Scientist: The target is an RNA 2',3'-cyclic phosphodiesterase from Exiguobacterium, and the site spans several strands, nearby loops and a C-terminal helix. The binder is a nanobody, with sequential rather than antibody numbering.

Target sequence: MSTHYFLALPIESAEFERIQREVLPYYSYHRIYRPDEFHVTLQFLGALDDDQVEAVREITKRVADETSPFTLTFQRLDHFGRSERPRVLTIVPEPEQALMTFVSELRGRLSEDIPALDRKPFVPHVTLAKKWDSGTIAPHVAPAFNIIEKIDAVVLYRINPGHKPAYEAIDVFPLARSEEESWRSRLKFLT

Starting nanobody: DVQLVESGGGLVQAGGSLRLSCAASGFILGLRVNYWGRQAPGKGREWVSGIGRFGSDTAYAKSVKGRFTISRDNAKNTLYLQMNNLKPEDTALYYCAREESPNSPLVYWGQGTQVTVSS

The two are predicted to dock like this:
Amino acid sequence: MSTHYFLALPIESAEFERIQREVLPYYSYHRIYRPDEFHVTLQFLGALDDDQVEAVREITKRVADETSPFTLTFQRLDHFGRSERPRVLTIVPEPEQALMTFVSELRGRLSEDIPALDRKPFVPHVTLAKKWDSGTIAPHVAPAFNIIEKIDAVVLYRINPGHKPAYEAIDVFPLARSEEESWRSRLKFLT
Amino acid sequence: DVQLVESGGGLVQAGGSLRLSCAASGFILGLRVNYWGRQAPGKGREWVSGIGRFGSDTAYAKSVKGRFTISRDNAKNTLYLQMNNLKPEDTALYYCAREESPNSPLVYWGQGTQVTVSS
Repeated sequence: MSTHYFLALPIESAEFERIQREVLPYYSYHRIYRPDEFHVTLQFLGALDDDQVEAVREITKRVADETSPFTLTFQRLDHFGRSERPRVLTIVPEPEQALMTFVSELRGRLSEDIPALDRKPFVPHVTLAKKWDSGTIAPHVAPAFNIIEKIDAVVLYRINPGHKPAYEAIDVFPLARSEEESWRSRLKFLT
Repeated sequence: DVQLVESGGGLVQAGGSLRLSCAASGFILGLRVNYWGRQAPGKGREWVSGIGRFGSDTAYAKSVKGRFTISRDNAKNTLYLQMNNLKPEDTALYYCAREESPNSPLVYWGQGTQVTVSS
């Protein structure tokens, strides 16, 4: 069985977990994402050999080194598929040009080395659940929220079907920063 | 749920080496500052080493600098502490930790792994 990979922005937020917990009772899904699985997929890479993985690493590092951190704002539940039985339940970010520019540059360079890449339009989202089970959505009032996420890293994930976690973060690529936050001053408070 | 599980402790003679591991689950180690701390019998917990979010920036307590090395393996989501030239005063319960959130003074600690250094 071939190993599949994808590049994504990791989302580690208690607010995403809270919203998922609040809305899921009105929905029926086979696949519920764990809080440590939330992400914005930038590019699904599919099966890669070792040389292709190294090429992805090199390209991703270069593009990340050229990209300043930016912010995503999430205010809206959305879905893919039919409204009464949505195939995928999502949270979507407000439009952000920095994200679109980053993805365009990343995909452009990746396609030169991995010609079989999926060319679907980039539709940024965070999946909460997928694979509709049964029935239809129960009546409810959608929660209001305003989640602000700082984006300062990209992760290369390996997919590990049947494992928990299903996604392994095998590489972390920091975006361009002139200096890391001063964490050394906090060492004295650890005791 | 966030978990940190330390391992690799044991009994070793002075001058020896040990490698501690800290397996993390529920979060990505490389997106947080991670730490090793220790607590000797009858003393308070003290920091030992830290590693920045992306692995290039490290710090060590004066008492261990040059002898201990912190590192991280992203694919295994595991933090390491290589301890060389161990001394009896390094005897302690060793803990890994990560910051609770960016810029927070609060940390999540593991349960600890015992290191005992005999003369």

Colleague: Every structure and outcome here is a computed prediction, not a measurement. Each trial is compared with the parent sequence, the best design so far.

Scientist: Is binding diminished in the p.Pro105Asp variant?

Colleague: No, predicted binding is about level. In CDR3, Pro105 has no steady contact, and aspartate only grazes target Arg186 and Leu190. Binder Arg53 and Trp109 lose contacts without evident cost. The parent sequence stays.

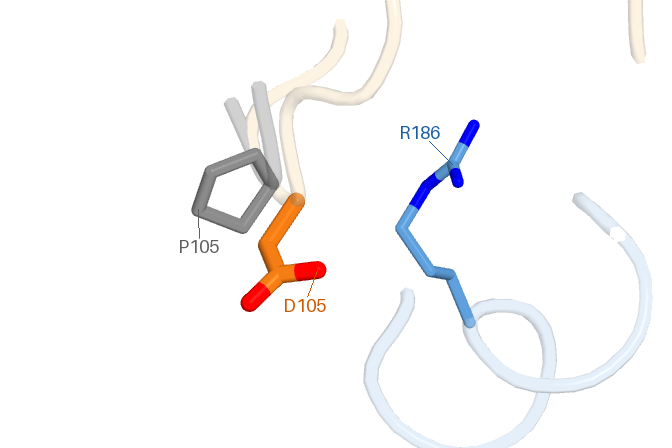
The p.Pro105Asp swap near target Arg186, with the old side chain gray, the new orange and the target's residue blue. Here and below, any dashes link polar atoms that lie close in one sampled model; the text goes by what most predictions agree on, which may be fewer bonds.

Scientist: Would you keep p.Leu31Arg or drop it?

Colleague: Drop it; predicted binding suffers. Leu31 in CDR1 rests against target Pro10. A charge may suit that nonpolar contact poorly, but the variant has no reliable bound structure to inspect.

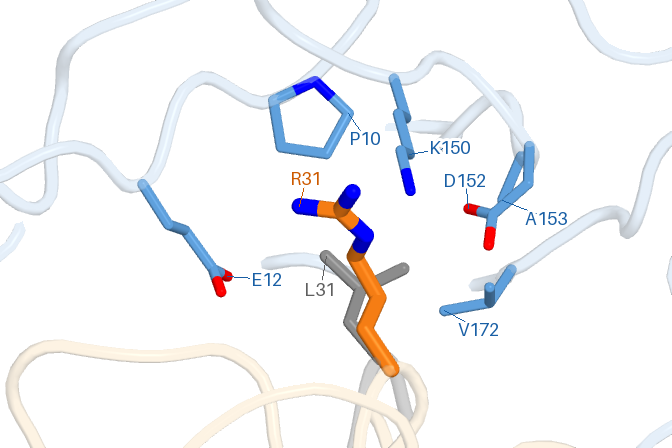
The p.Leu31Arg swap near target Pro10, Glu12 and Asp152.

Scientist: Is p.Arg53Pro bad news for binding?

Colleague: Yes, the prediction is worse. Arg53 in CDR2 forms a salt bridge with target Asp152 and a backbone hydrogen bond to Glu180. Proline removes the charge and constrains the backbone; either could matter, though the variant cannot be placed confidently.

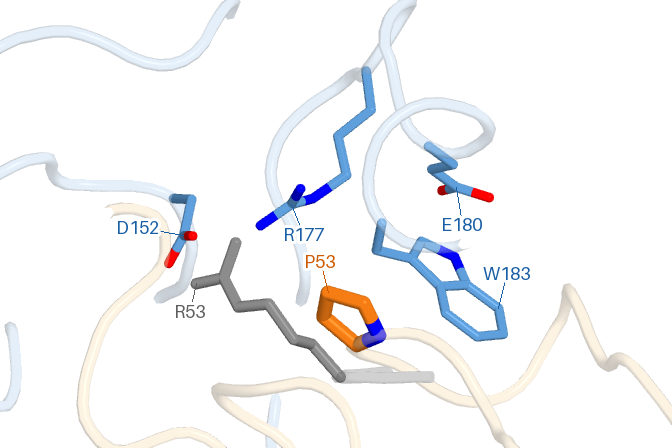
The p.Arg53Pro swap near target Asp152 and Glu180.

Scientist: Could p.Phe54Gly boost binding?

Colleague: Yes, a boost is predicted, making this the parent sequence. Phe54 in CDR2 lies against target Ala153, Val172 and Pro174, whereas glycine only brushes Pro174. Binder Leu31 gains contact with target Glu12. Perhaps the rigid ring fits awkwardly despite its contacts.

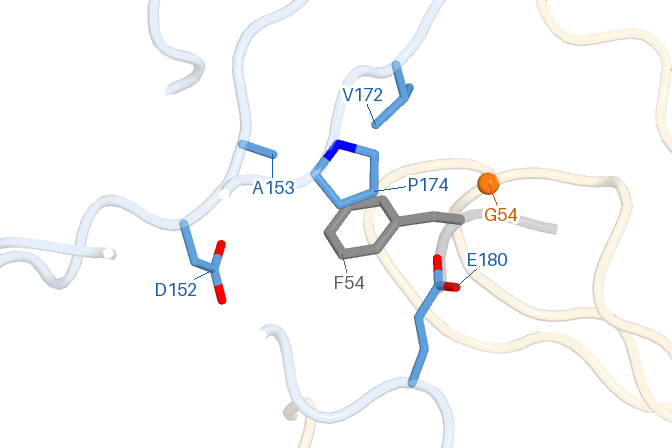
The p.Phe54Gly swap near target Ala153, Val172 and Pro174.

Scientist: Is binding diminished with p.Arg32Asn + p.Gly54Ala?

Colleague: Yes, modelled binding is diminished. Arg32 in CDR1 gives up its salt bridge to target Glu12, and neither new residue makes a lasting contact. The lost charge pair is a plausible cause, but the swaps aren't separated.

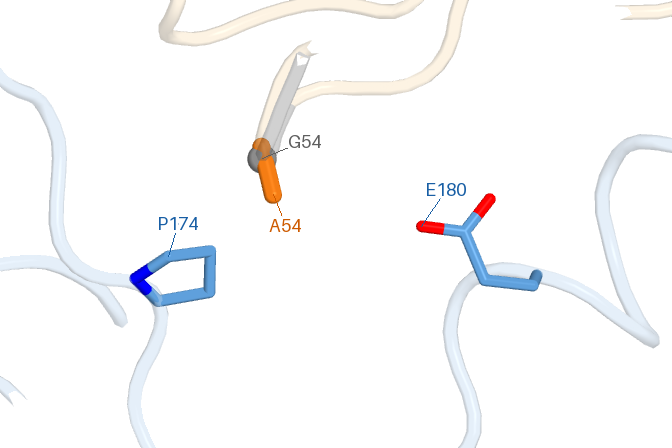
The p.Gly54Ala swap near target Pro174 and Glu180.

Scientist: Would you keep p.Tyr35His + p.Arg53Lys?

Colleague: Drop it; computed binding suffers. In CDR1, histidine retains tyrosine's contacts with target Trp183 and Leu190 but misses Leu187. Binder Lys53 preserves the bridge to target Asp152 and adds contacts with Glu179. Thinner nonpolar coverage of the helix may be responsible, though either swap could contribute.

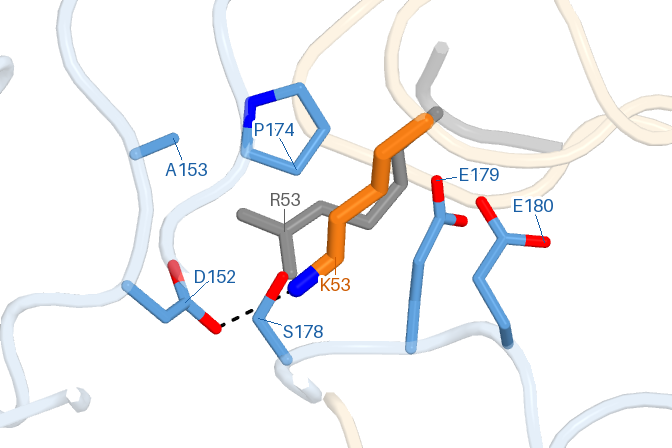
The p.Arg53Lys swap near target Asp152 and Glu179.

Scientist: Is p.Val33Pro + p.Gly55Ser bad news?

Colleague: No, it's good news for predicted binding, and both enter the parent sequence. Pro33 in CDR1 meets target Trp183 as valine does, while position 55 in CDR2 still lacks a steady partner. Binder Glu99 gains packing against target Arg186. The contacts explain little, so loop shape may be involved.

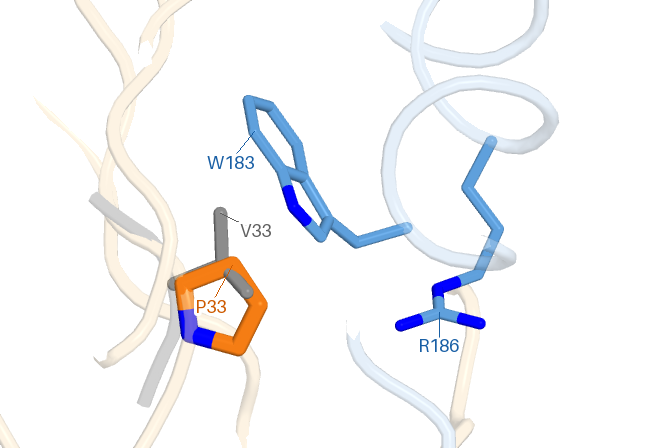
The p.Val33Pro swap near target Trp183 and Arg186.

Scientist: Could p.Gly54Arg + p.Glu100Lys boost binding?

Colleague: Yes, predicted binding rises, and both carry forward. Where glycine has no steady contact, binder Arg54 forms a salt bridge with target Asp65 and leans on Pro174. Position 100 in CDR3 only skims target Glu12 either way, though lysine may ease repulsion. Neither swap can take sole credit.

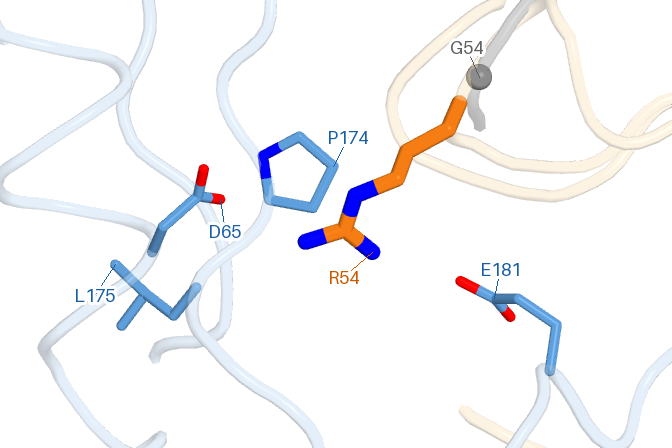
The p.Gly54Arg swap near target Asp65 and Pro174.

Scientist: Is binding diminished with p.Gly50Lys?

Colleague: Yes, in the prediction. Gly50 in CDR2 hardly reaches target Trp183; lysine presses against it, while binder Pro33 and Tyr35 lose it. Target Arg177 also comes near binder Arg54 and pairs with binder Asp57. Placing a charge in the nonpolar patch around the tryptophan may be the cost.

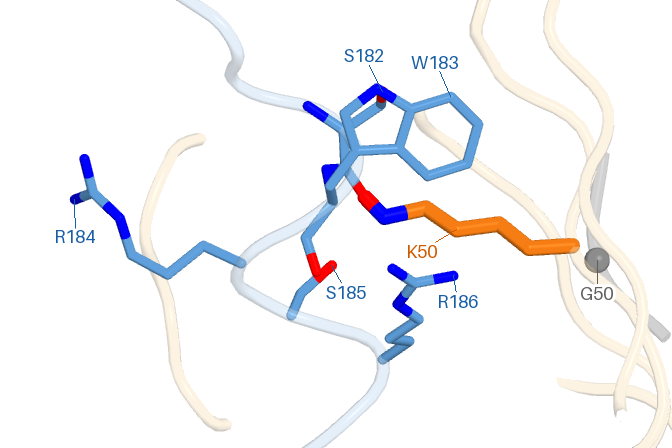
The p.Gly50Lys swap near target Trp183, Arg184 and Arg186.

Scientist: Keep or drop p.Glu99Arg + p.Ser104Gly?

Colleague: Drop it; modelled binding suffers. In CDR3, Glu99's salt bridge to target Arg186 becomes a meeting of positive charges, while position 104 only grazes that arginine either way. Binder Pro105 also loses target Phe189. Repulsion is the likeliest explanation, although it isn't isolated.

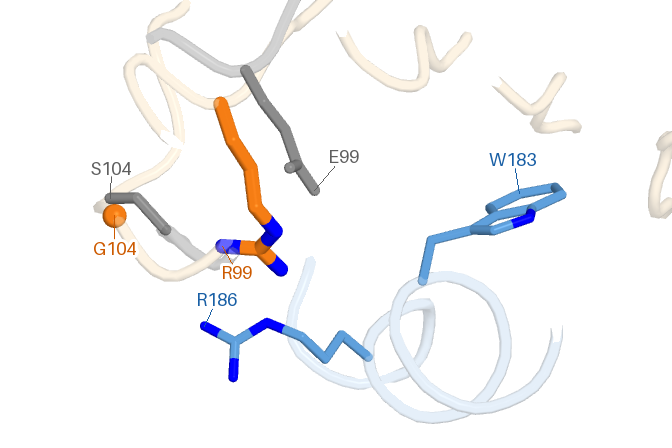
The p.Glu99Arg + p.Ser104Gly swaps near target Trp183 and Arg186.

Scientist: Is p.Asn103Gly bad news?

Colleague: Neither good nor bad for predicted binding, so the parent sequence stands. Asn103 in CDR3 merely brushes target Lys150, Ser182 and Arg186, and glycine still brushes Arg186. The side chain seems dispensable.

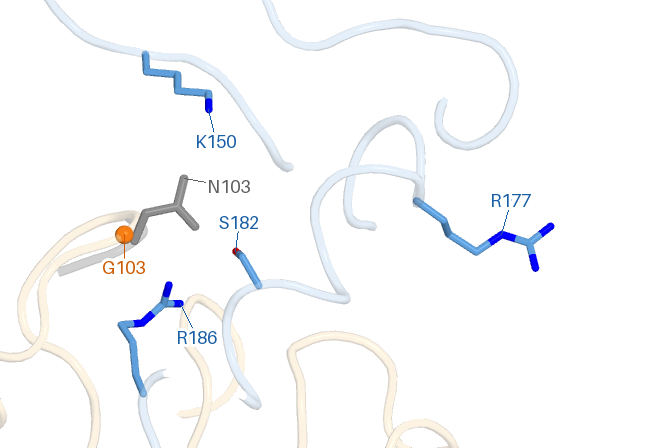
The p.Asn103Gly swap near target Lys150, Ser182 and Arg186.

Scientist: Could p.Gly30Glu + p.Arg98Lys boost binding?

Colleague: No, predicted binding falls sharply. Glu30 in CDR1 settles on target Val172, which glycine scarcely reaches, and Lys98 in CDR3 keeps arginine's bridge to target Glu12. However, binder Leu31 loses target Glu12, Arg53 loses a hydrogen bond to target Asp152, and Arg54 loses target Asp65. The pair may shift the neighbouring loops.

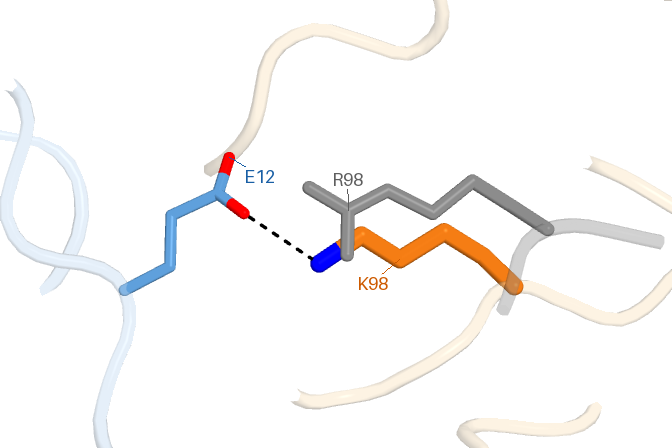
The p.Arg98Lys swap near target Glu12.

Scientist: Is binding diminished with p.Pro33Val + p.Asn103Gly?

Colleague: No, computed binding is about the same, and the parent sequence stays. Valine covers target Trp183 as proline does, and binder position 103 remains peripheral. Since p.Asn103Gly alone is neutral, proline appears unnecessary in this background.

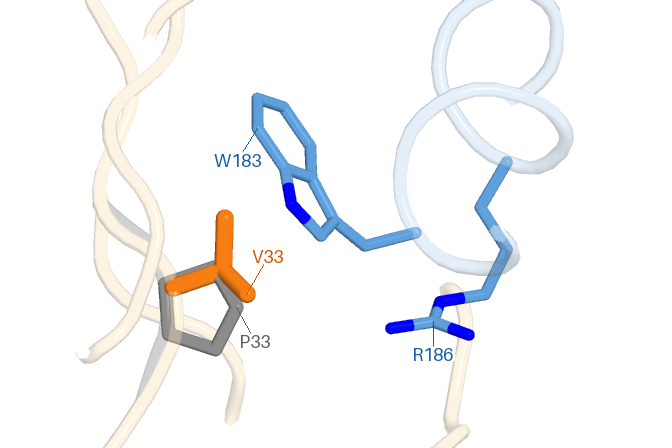
The p.Pro33Val swap near target Trp183 and Arg186.

Scientist: Would you keep p.Gly26Asn + p.Gly50Phe?

Colleague: Either way; predicted binding hardly shifts, so the parent sequence is retained. Both glycines make only glancing contact. Asn26 in CDR1 adds a hydrogen bond to target Arg34, and Phe50 takes over target Trp183 from binder Pro33 and Tyr35. Gains and losses may cancel, and bulk at position 50 isn't always penalized.

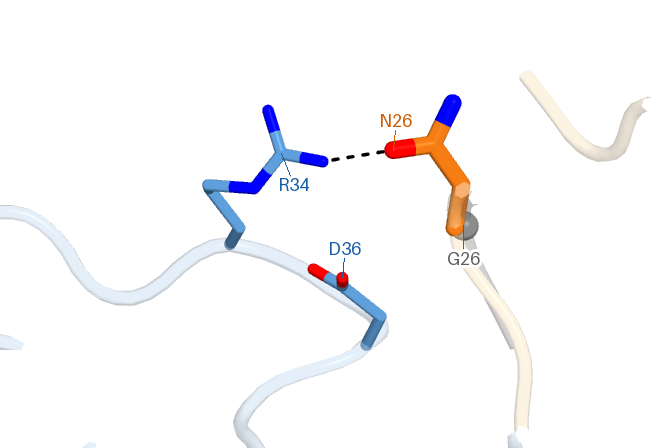
The p.Gly26Asn swap near target Arg34 and Asp36.

Scientist: Is p.Ile28Lys + p.Asn103Asp bad news?

Colleague: Yes, very bad for predicted binding. Lys28 in CDR1 keeps isoleucine's contacts with target Glu12, Tyr157 and Ala169, adding a hydrogen bond to the backbone of Asp36. Binder Asp103 grazes only target Lys150. These contacts don't explain the fall, though a charge on isoleucine's nonpolar patch could be costly.

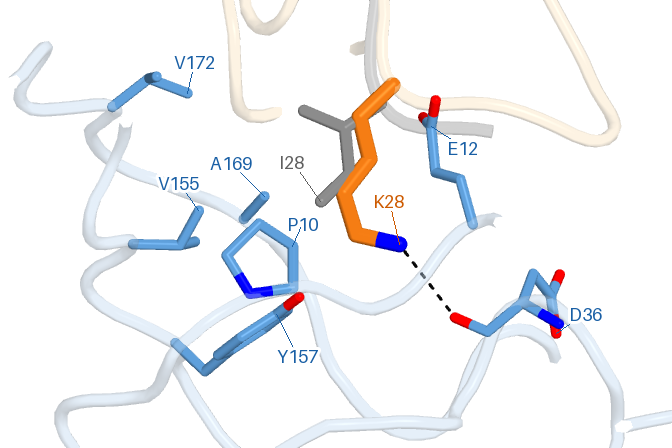
The p.Ile28Lys swap near target Glu12, Asp36, Tyr157 and Ala169.

Scientist: Could p.Gly52Phe boost binding?

Colleague: No, it is expected to reduce binding. Gly52 in CDR2 just brushes target Trp183, whereas phenylalanine lies against Glu181, Trp183 and Arg186. Meanwhile binder Pro33 loses target Trp183, and Tyr35 loses target Leu187. The ring may disturb the existing fit against the helix.

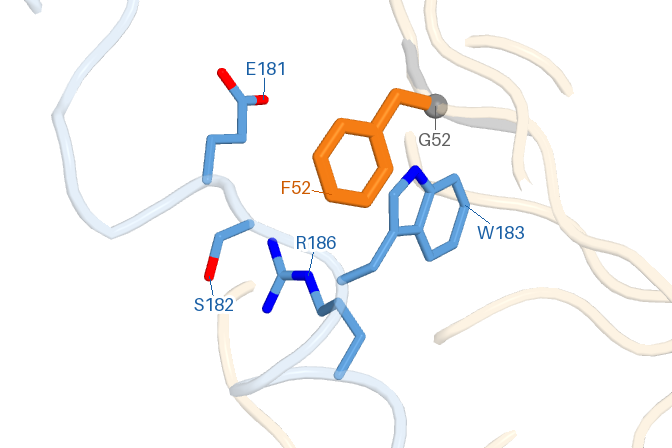
The p.Gly52Phe swap near target Glu181, Trp183 and Arg186.

Scientist: Is binding diminished with p.Gly50Thr + p.Arg98Lys?

Colleague: Yes, greatly, in the prediction. Binder Thr50 gains packing on target Trp183 and Leu187, while binder Tyr35 and Asp57 lose interactions with that tryptophan. Lys98 lacks arginine's bridge to target Glu12, which binder Arg32 picks up. Both variants carrying Lys98 fare much worse, casting suspicion on it, but it never appears alone.

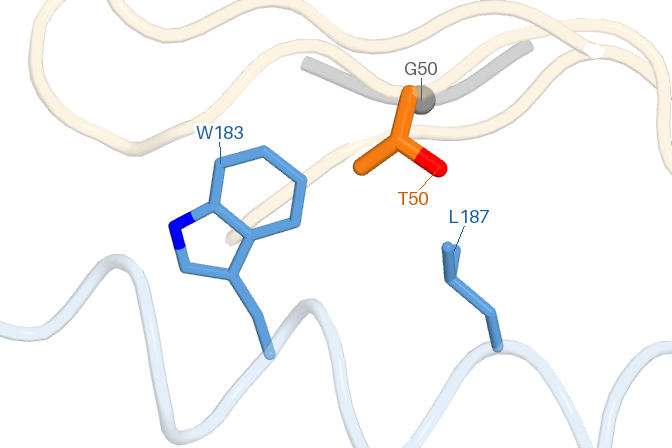
The p.Gly50Thr swap near target Trp183 and Leu187.

Scientist: Keep or drop p.Gly30Arg + p.Arg54Phe?

Colleague: Drop it; predicted binding suffers badly. Binder Arg30 gains packing on target Val172, while Phe54 keeps target Pro174 but forfeits the bridge to Asp65. Framework Ala75 also loses target Ile170. The missing bridge, crowding at position 30, or both could be responsible.

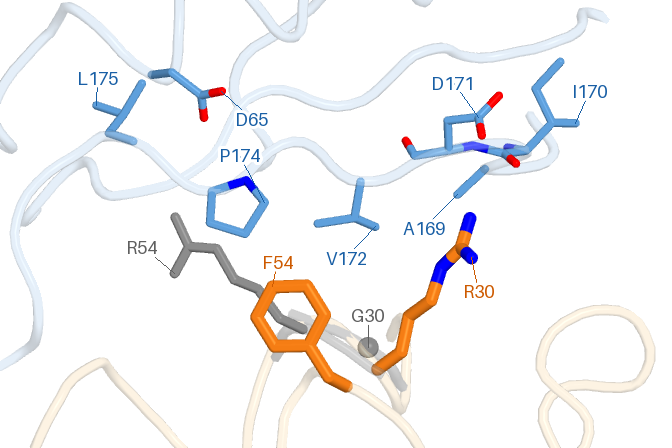
The p.Gly30Arg + p.Arg54Phe swaps near target Asp65, Val172 and Pro174.

Scientist: Which design is best overall?

Colleague: The one carrying p.Val33Pro + p.Phe54Arg + p.Gly55Ser + p.Glu100Lys. It is predicted to bind far better than the start, with a confidently modelled interface.

Final nanobody: DVQLVESGGGLVQAGGSLRLSCAASGFILGLRPNYWGRQAPGKGREWVSGIGRRSSDTAYAKSVKGRFTISRDNAKNTLYLQMNNLKPEDTALYYCAREKSPNSPLVYWGQGTQVTVSS

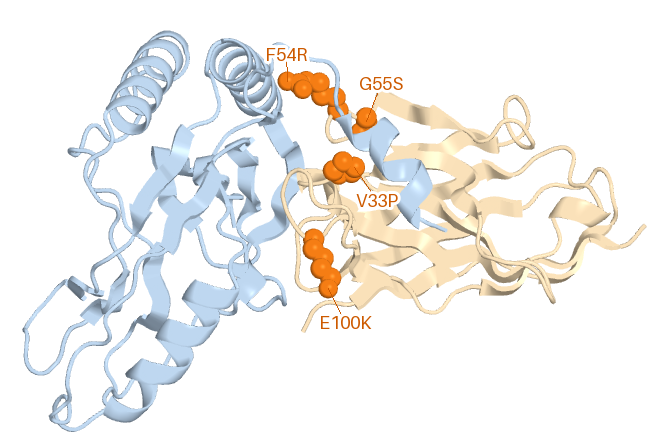
The whole final complex, with the target pale blue, the binder pale orange and side chains that differ from the start as orange spheres.

Scientist: What does this target want from a binder?

Colleague: The predictions favor nonpolar packing bordered by matched charges. Binder Tyr35, proline or valine at 33, and framework Trp47 and Trp109 cover the target helix at Trp183, Leu187 and Leu190. On the strands, they favor nonpolar Ile28 against target Tyr157 and Ala169, and Leu31 against target Pro10.

Around those patches, the favored design pairs binder Arg32 and Arg53 with target Asp152, Arg54 with target Asp65, and Arg98 with target Glu12. Its acidic Asp57 and Glu99 meet target Arg184 and Arg186, respectively.

In the binder, single swaps argue against arginine at 31, lysine at 50, proline at 53 and phenylalanine at 52 or 54. Paired swaps warn less firmly against charges at 28 or 30, replacing Arg32, Tyr35 or Arg98, and reversing Glu99's charge. Positions 103 and 105 tolerate glycine and aspartate, respectively. Above all, the predictions favor preserving the fit of neighbouring residues, since a swap that adds contacts can still make a design worse.